Mutations in a minibinder designed against an SCP2 sterol-binding domain

The target was an SCP2 sterol-binding domain-containing protein from Rhodobacterales.

Target sequence: MSKVIENALIKINKKLRDNIFEDALKIEILEEGFIVVTQDGAFSEPFDVNCTMTSDLKTFEGILAGSIKASGAFMSGKLKIEGDISTAINFAKKLNSQ

Starting minibinder sequence: SDAMERVFFRIWDNGEEGAERRFNRFANAFLRFKRSGYSSERLFRELERAVRRLAREMRRNGNELARELEREFRRMKRRRR

The two are predicted to dock like this:
Amino acid sequence: MSKVIENALIKINKKLRDNIFEDALKIEILEEGFIVVTQDGAFSEPFDVNCTMTSDLKTFEGILAGSIKASGAFMSGKLKIEGDISTAINFAKKLNSQ
Amino acid sequence: SDAMERVFFRIWDNGEEGAERRFNRFANAFLRFKRSGYSSERLFRELERAVRRLAREMRRNGNELARELEREFRRMKRRRR
Repeated sequence: MSKVIENALIKINKKLRDNIFEDALKIEILEEGFIVVTQDGAFSEPFDVNCTMTSDLKTFEGILAGSIKASGAFMSGKLKIEGDISTAINFAKKLNSQ
Repeated sequence: SDAMERVFFRIWDNGEEGAERRFNRFANAFLRFKRSGYSSERLFRELERAVRRLAREMRRNGNELARELEREFRRMKRRRR
């Protein structure tokens, strides 16, 4: 598991903390790996998901930090969303609540 | 940016309880159509169906953005002629 994925897991779990995420989301970070987010937190093991978000590291870090809007990244093609897009929307909202 | 894109962002940001699946189909249809250069008749018809279904569900839920979605789609349709 790459250092990038390890750090991303820590950041995501910290931001979600007590916010229950009711779906299963895969985040694919090009050339780095993937993360799965469920109600039990974020981890890097395979899991059945209903939505996959794919981006490069820069775009993902911008979304996580709040400097890039997920909706804008999606519309510009920097973020690809496959499956249930509302899952990705809910994730983005929970990241930015506080 | 394009008026349909602005409507997309407004629906995304406001979230629509009870219409999430319909918004998902609309968003994907719109992105496919945009990537075609707004030129594919097949993708346009897919977008048209997605708009009609989303707008219907939004109206049922009392969401005023339904009218804006329909209006901007109608404007886009006219410009293609």

All structures and effects on binding described here were predicted by computation, and none was measured.

Trp12Asn, in the binder's first helix, ranked far lower than the starting design, which served as the initial template (the best design so far, on which each variant was built). Trp12 had lain against target Ala70, Ser71, Phe74, Ile81, Ile85 and Ile89, a largely nonpolar patch. With Asn, the binder could not be placed reliably on the target. A small polar amide was probably unable to cover the surface that the indole had buried.

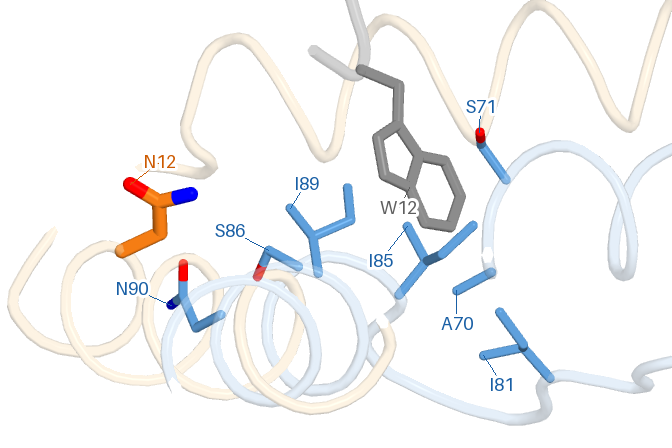
Trp12Asn laid onto the template's pose near target Ala70, Ser71, Ile81, Ile85 and Ile89, with the old side chain gray, the new one orange and target residues blue. These views use one predicted model apiece and draw its polar contacts as dashes; the text counts only contacts that most of the models share.

Trp12His/Glu20His was far inferior by the score, and its binding mode was uncertain. His kept an aromatic ring at position 12, though a smaller and more polar one, while the second mutation replaced a helix 2 residue that had touched target Ser86. Loss of the indole was a plausible cause, but the two effects were not separated.

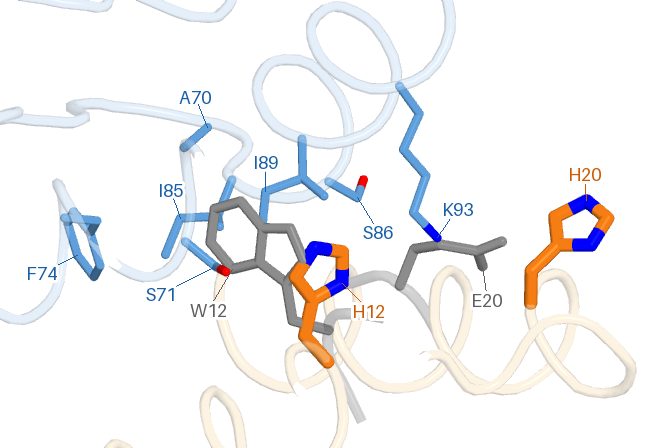
Trp12His/Glu20His, shown with target Ala70, Ser71, Phe74, Ile85, Ser86, Ile89 and Lys93.

Predicted affinity fell sharply with Asn24Tyr/Ala27Ile, both in helix 2. In the template, Asn24 had formed a hydrogen bond to the backbone of target Gly83 and rested against Ile85, and Ala27 had met target Phe74. No dependable complex was obtained for the variant. Both replacements were bulkier and may have crowded a close-fitting surface, although either alone could have been responsible.

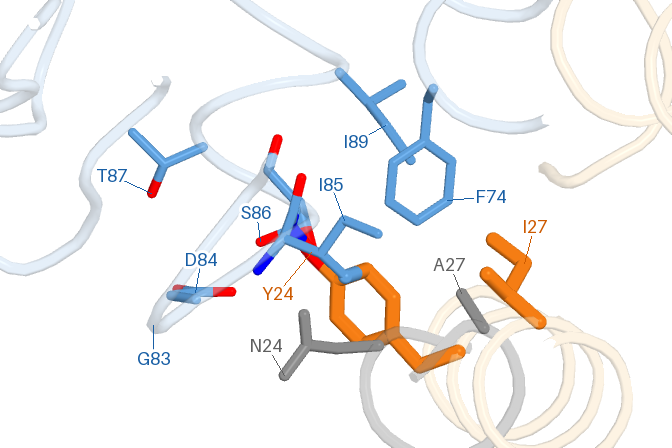
Asn24Tyr/Ala27Ile, shown with target Phe74, Gly83, Asp84, Ile85 and Ser86.

Phe9Leu/Trp12Asn also ranked far below the template, with no clear docking position. Binder Phe9 had covered target Ser71, Gly72 and Met75. Since Trp12Asn alone had produced a similar result, the variant said little about Leu at position 9, except that it did not compensate.

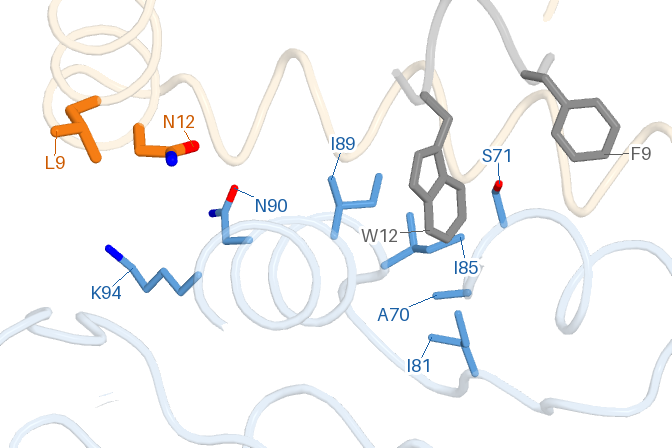
Phe9Leu/Trp12Asn laid onto the template's pose, with target Ala70, Ser71, Ile81, Ile85 and Ile89.

Arg6Glu, in helix 1, was superior by the score and became the template. Neither Arg nor Glu made a persistent contact with the target, so the interface did not explain the gain. An acidic residue near the start of a helix can stabilize it, and the change also reduced the positive charge of an Arg-rich binder, but both explanations remained conjecture.

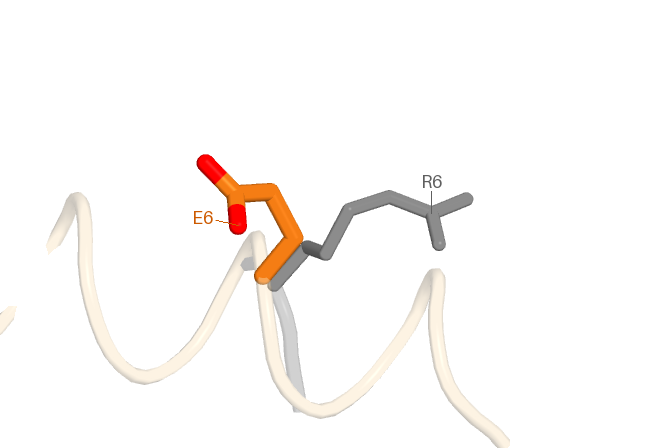
Arg6Glu, with no target residue near enough to be drawn.

Trp12Tyr was expected to hurt binding severely. The contacts that Trp12 had made across the patch around target Ala70, Ile81, Ile85 and Ile89 gave way to an unresolved binding mode. Because this was a single mutation, it indicated that aromatic character was not enough. The site appeared to need the breadth and shape of the fused indole rings, which Asn, His and Tyr all lack.

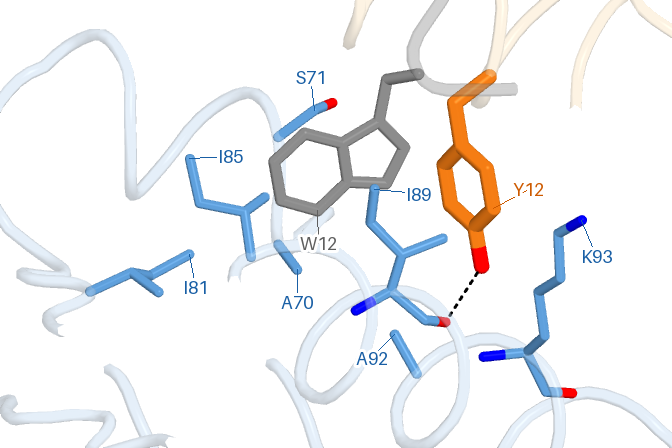
Trp12Tyr, shown with target Ala70, Ser71, Ile81, Ile85 and Ile89.

Phe30Leu, in helix 2, raised predicted affinity and was carried forward alongside Arg6Glu. Leu kept the contact that Phe had made with target Met75. Elsewhere, binder Phe8 gained a contact with target Ser71, and Trp12 lost its contact with Phe74. The smaller side chain, still hydrophobic, may have let the helices settle more comfortably around Met75.

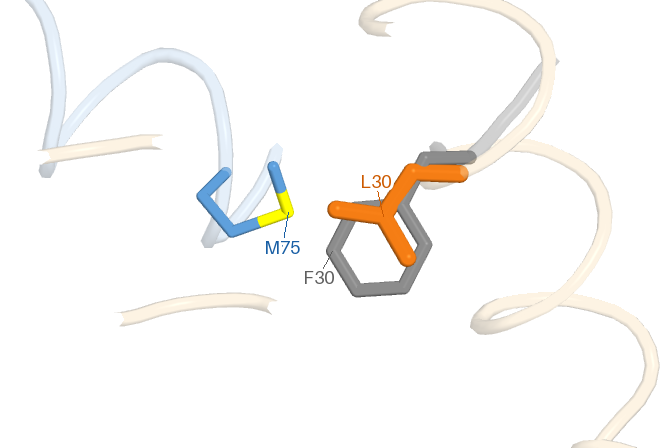
Phe30Leu, shown with target Met75.

Trp12His/Leu30Glu ranked much lower than this template, and the position of the binder was poorly defined. The variant removed the indole from the patch around target Ile81, Ile85 and Ile89 and put a carboxylate where Leu30 had met Met75. Each mutation made a nonpolar contact more polar, and their individual costs could not be assigned.

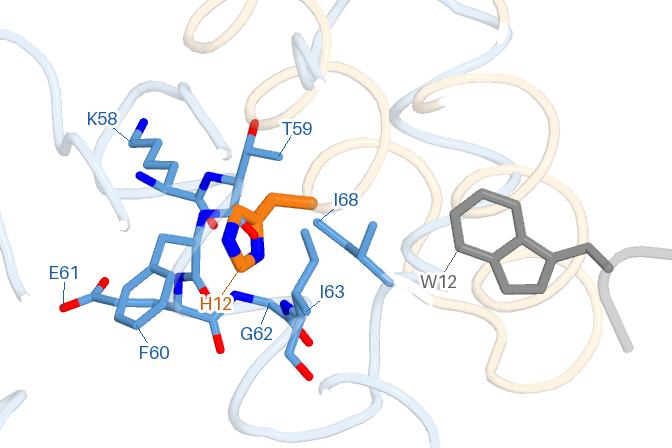
Trp12His from Trp12His/Leu30Glu, with the variant laid onto the template's pose and target Lys58 to Ile63 and Ile68 drawn.

With Phe8Ile, in helix 1, predicted affinity dropped steeply. Phe8 had contacted target Ser71, Phe74 and Met75, whereas the Ile variant yielded no trustworthy arrangement of the two chains. Hydrophobicity alone was therefore insufficient. A shorter, beta-branched side chain probably could not reproduce the reach and flat face of the phenyl ring.

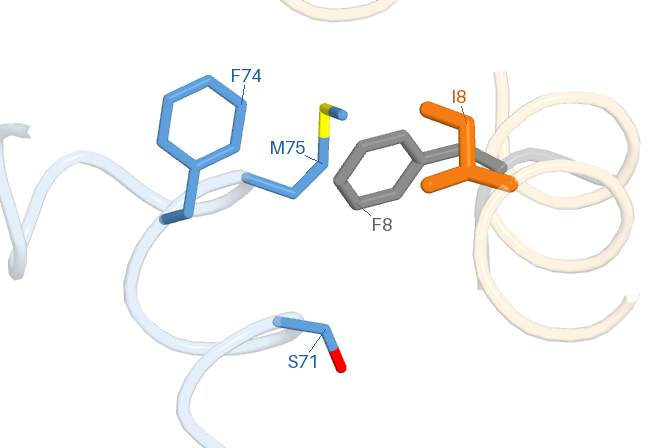
Phe8Ile laid onto the template's pose, with target Ser71, Phe74 and Met75.

Glu20Leu was inferior by the score. Leu touched target Ser86 as Glu had, but a contact between binder loop residue Glu16 and target Ile89 disappeared. A nonpolar side chain probably had little to gain beside a serine hydroxyl, and it may have disturbed the neighboring loop.

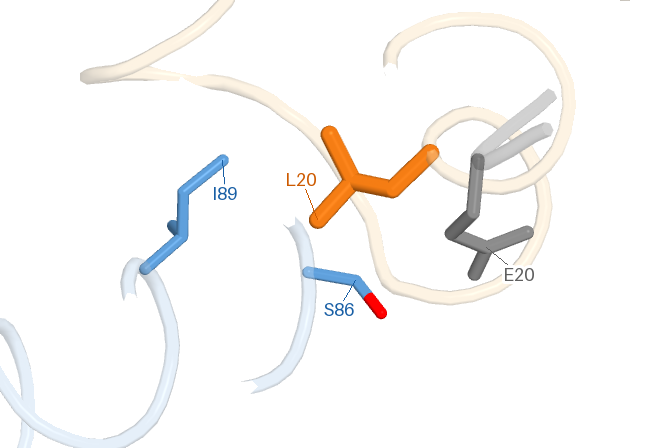
Glu20Leu, shown with target Ser86 and Ile89.

Phe9Asp/Leu30Phe ranked lower than the template. Asp9 exchanged the packing of Phe9 against target Ser71, Gly72 and Met75 for a hydrogen bond to Ser71, and the backbone of binder Asp13 gained a hydrogen bond to target Lys93. Phe30 contacted Met75, as Leu had. Because Leu30Phe reversed an earlier improvement, the decline could not be attributed specifically to Asp9.

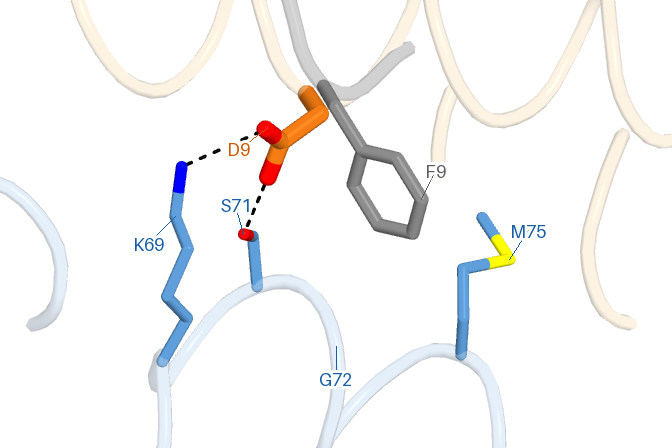
Phe9Asp from Phe9Asp/Leu30Phe, shown with target Lys69, Ser71, Gly72 and Met75.

Phe9Ile caused a large fall in predicted affinity. Ile stayed against target Ser71 and Gly72 but did not reach Met75, and binder Phe8 lost its contact with Ser71. New contacts did not make up the difference: binder Trp12 regained target Phe74, Asp13 formed a hydrogen bond to Ser71, and Asn24 formed one to the backbone of Ile85. The Asp9 variant had also lacked a contact from this position to Met75 and had fallen less, so the branched shape of Ile may have been the greater problem, shifting helix 1 against the target.

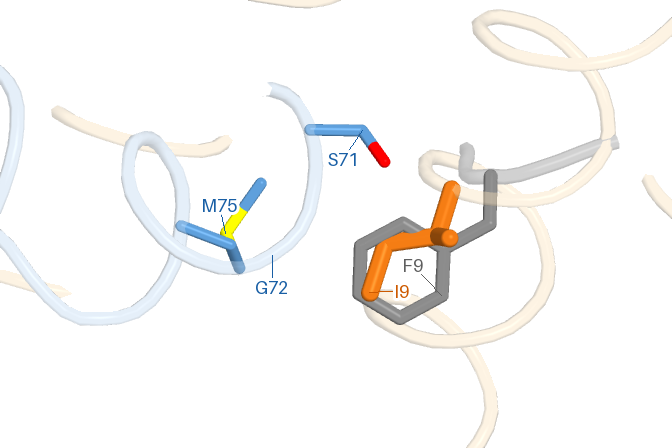
Phe9Ile, shown with target Ser71, Gly72 and Met75.

Glu5Phe, near the start of helix 1, was much inferior by the score. Glu5 had leaned against target Met75, and with Phe in its place the complex could not be modelled with confidence. An aromatic ring is often a good partner for methionine, so the earlier contact did not account for the result. There may have been too little room beside the binder residues already surrounding Met75.

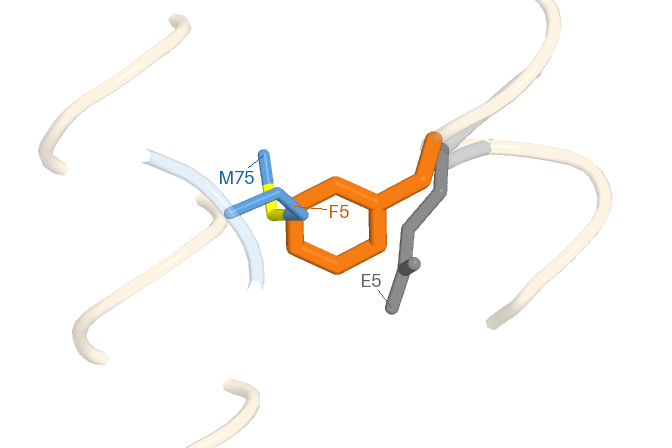
Glu5Phe laid onto the template's pose, with target Met75.

Phe23Trp, in helix 2, was expected to hurt binding. Phe23 had contacted target Ile89, whereas Trp met Ile85 instead. The contacts of binder Phe8 with target Ser71 and of binder Glu16 with target Ile89 were lost, while Trp12 regained Phe74 and Asn24 formed a hydrogen bond to the backbone of Ile85. The larger ring seemed to rearrange the interface at the expense of coverage of Ile89.

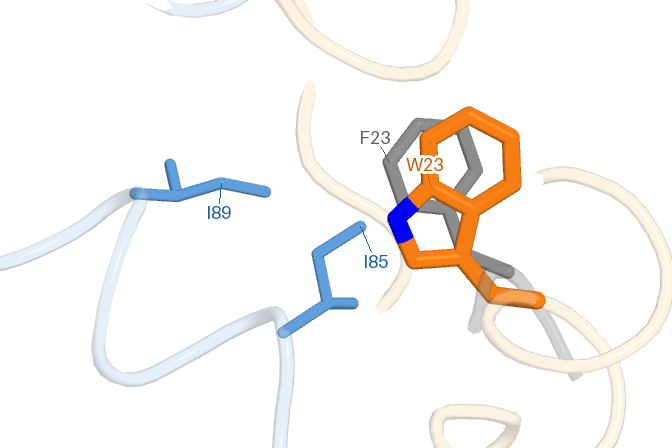
Phe23Trp, shown with target Ile85 and Ile89.

Phe9His/Glu16Pro ranked higher and became the template. His9 gave up the contacts of Phe9 with target Gly72 and Met75, but it remained against Ser71 and formed a hydrogen bond to it. Pro16 kept the loop's contact with target Ile89. The imidazole offered a flat ring with a polar partner for the serine, and proline may have stiffened the loop while presenting a nonpolar surface to the isoleucine. Neither mutation was tested alone, so the gain belonged to the pair.

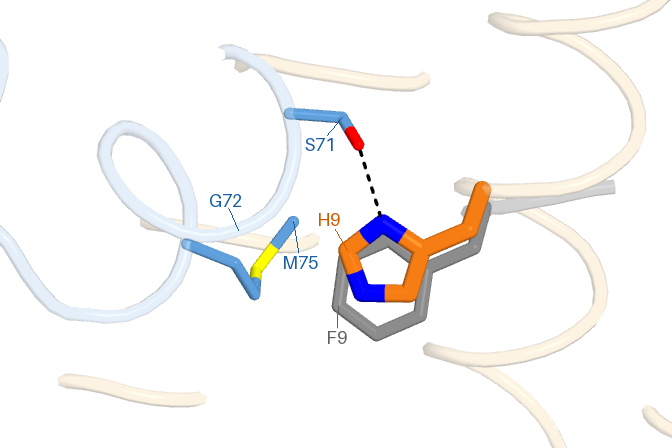
Phe9His from Phe9His/Glu16Pro, shown with target Ser71, Gly72 and Met75.

Lys34Gln, in helix 2, lowered predicted affinity greatly. Lys34 had lain along target Met75 and donated a hydrogen bond to its backbone, whereas Gln made only marginal contact with that residue. The shorter, neutral side chain apparently could not both cover the methionine and reach its carbonyl.

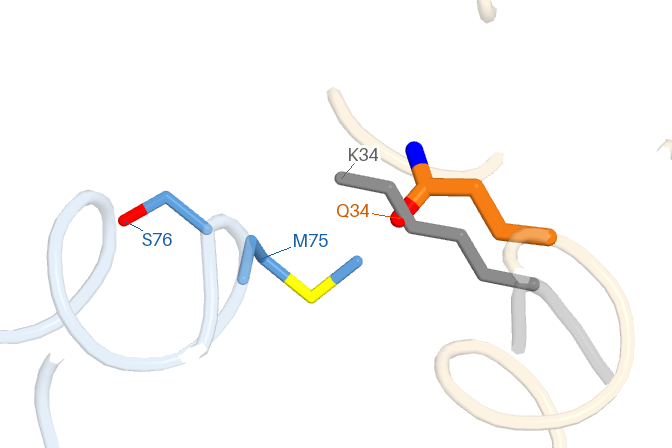
Lys34Gln, shown with target Met75 and Ser76.

The best design overall therefore carried Arg6Glu/Phe9His/Glu16Pro/Phe30Leu. It ranked far higher than the starting design, and its interface was predicted with confidence. In that model, binder Glu17 formed a salt bridge with target Lys93, and the hydrogen bond from binder Asn24 went to the backbone of target Ile85 rather than Gly83.

Final minibinder sequence: SDAMEEVFHRIWDNGPEGAERRFNRFANALLRFKRSGYSSERLFRELERAVRRLAREMRRNGNELARELEREFRRMKRRRR

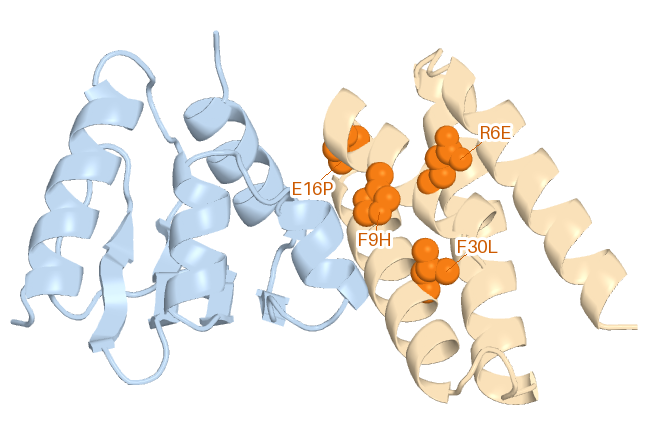
The whole final complex, with the target pale blue, the binder pale orange and side chains that differ from the start shown as orange spheres.

Taken together, the predictions favored a binder that covered two neighboring nonpolar areas of the target with closely fitted side chains. On the patch formed by target Ala70, Ile81, Ile85 and Ile89, they favored Trp at binder position 12, since every variant that replaced it ranked far lower, with Phe rather than Trp at position 23. Around target Phe74 and Met75, they favored Phe at position 8, Leu over Phe at position 30, and the long, charged Lys at position 34. Binder Ala27 and Leu31 also lined this area, although neither was tested alone.

At the margins, the predictions favored keeping Glu5 and Glu20 and introducing His9 beside target Ser71 together with Pro16 beside target Ile89. Away from the interface, Glu was preferred to Arg at position 6. The changes to avoid were smaller side chains at binder position 12, Ile at 8 or 9, Gln at 34, Phe at 5, Leu at 20, and added bulk at 23 or at 24 and 27 together.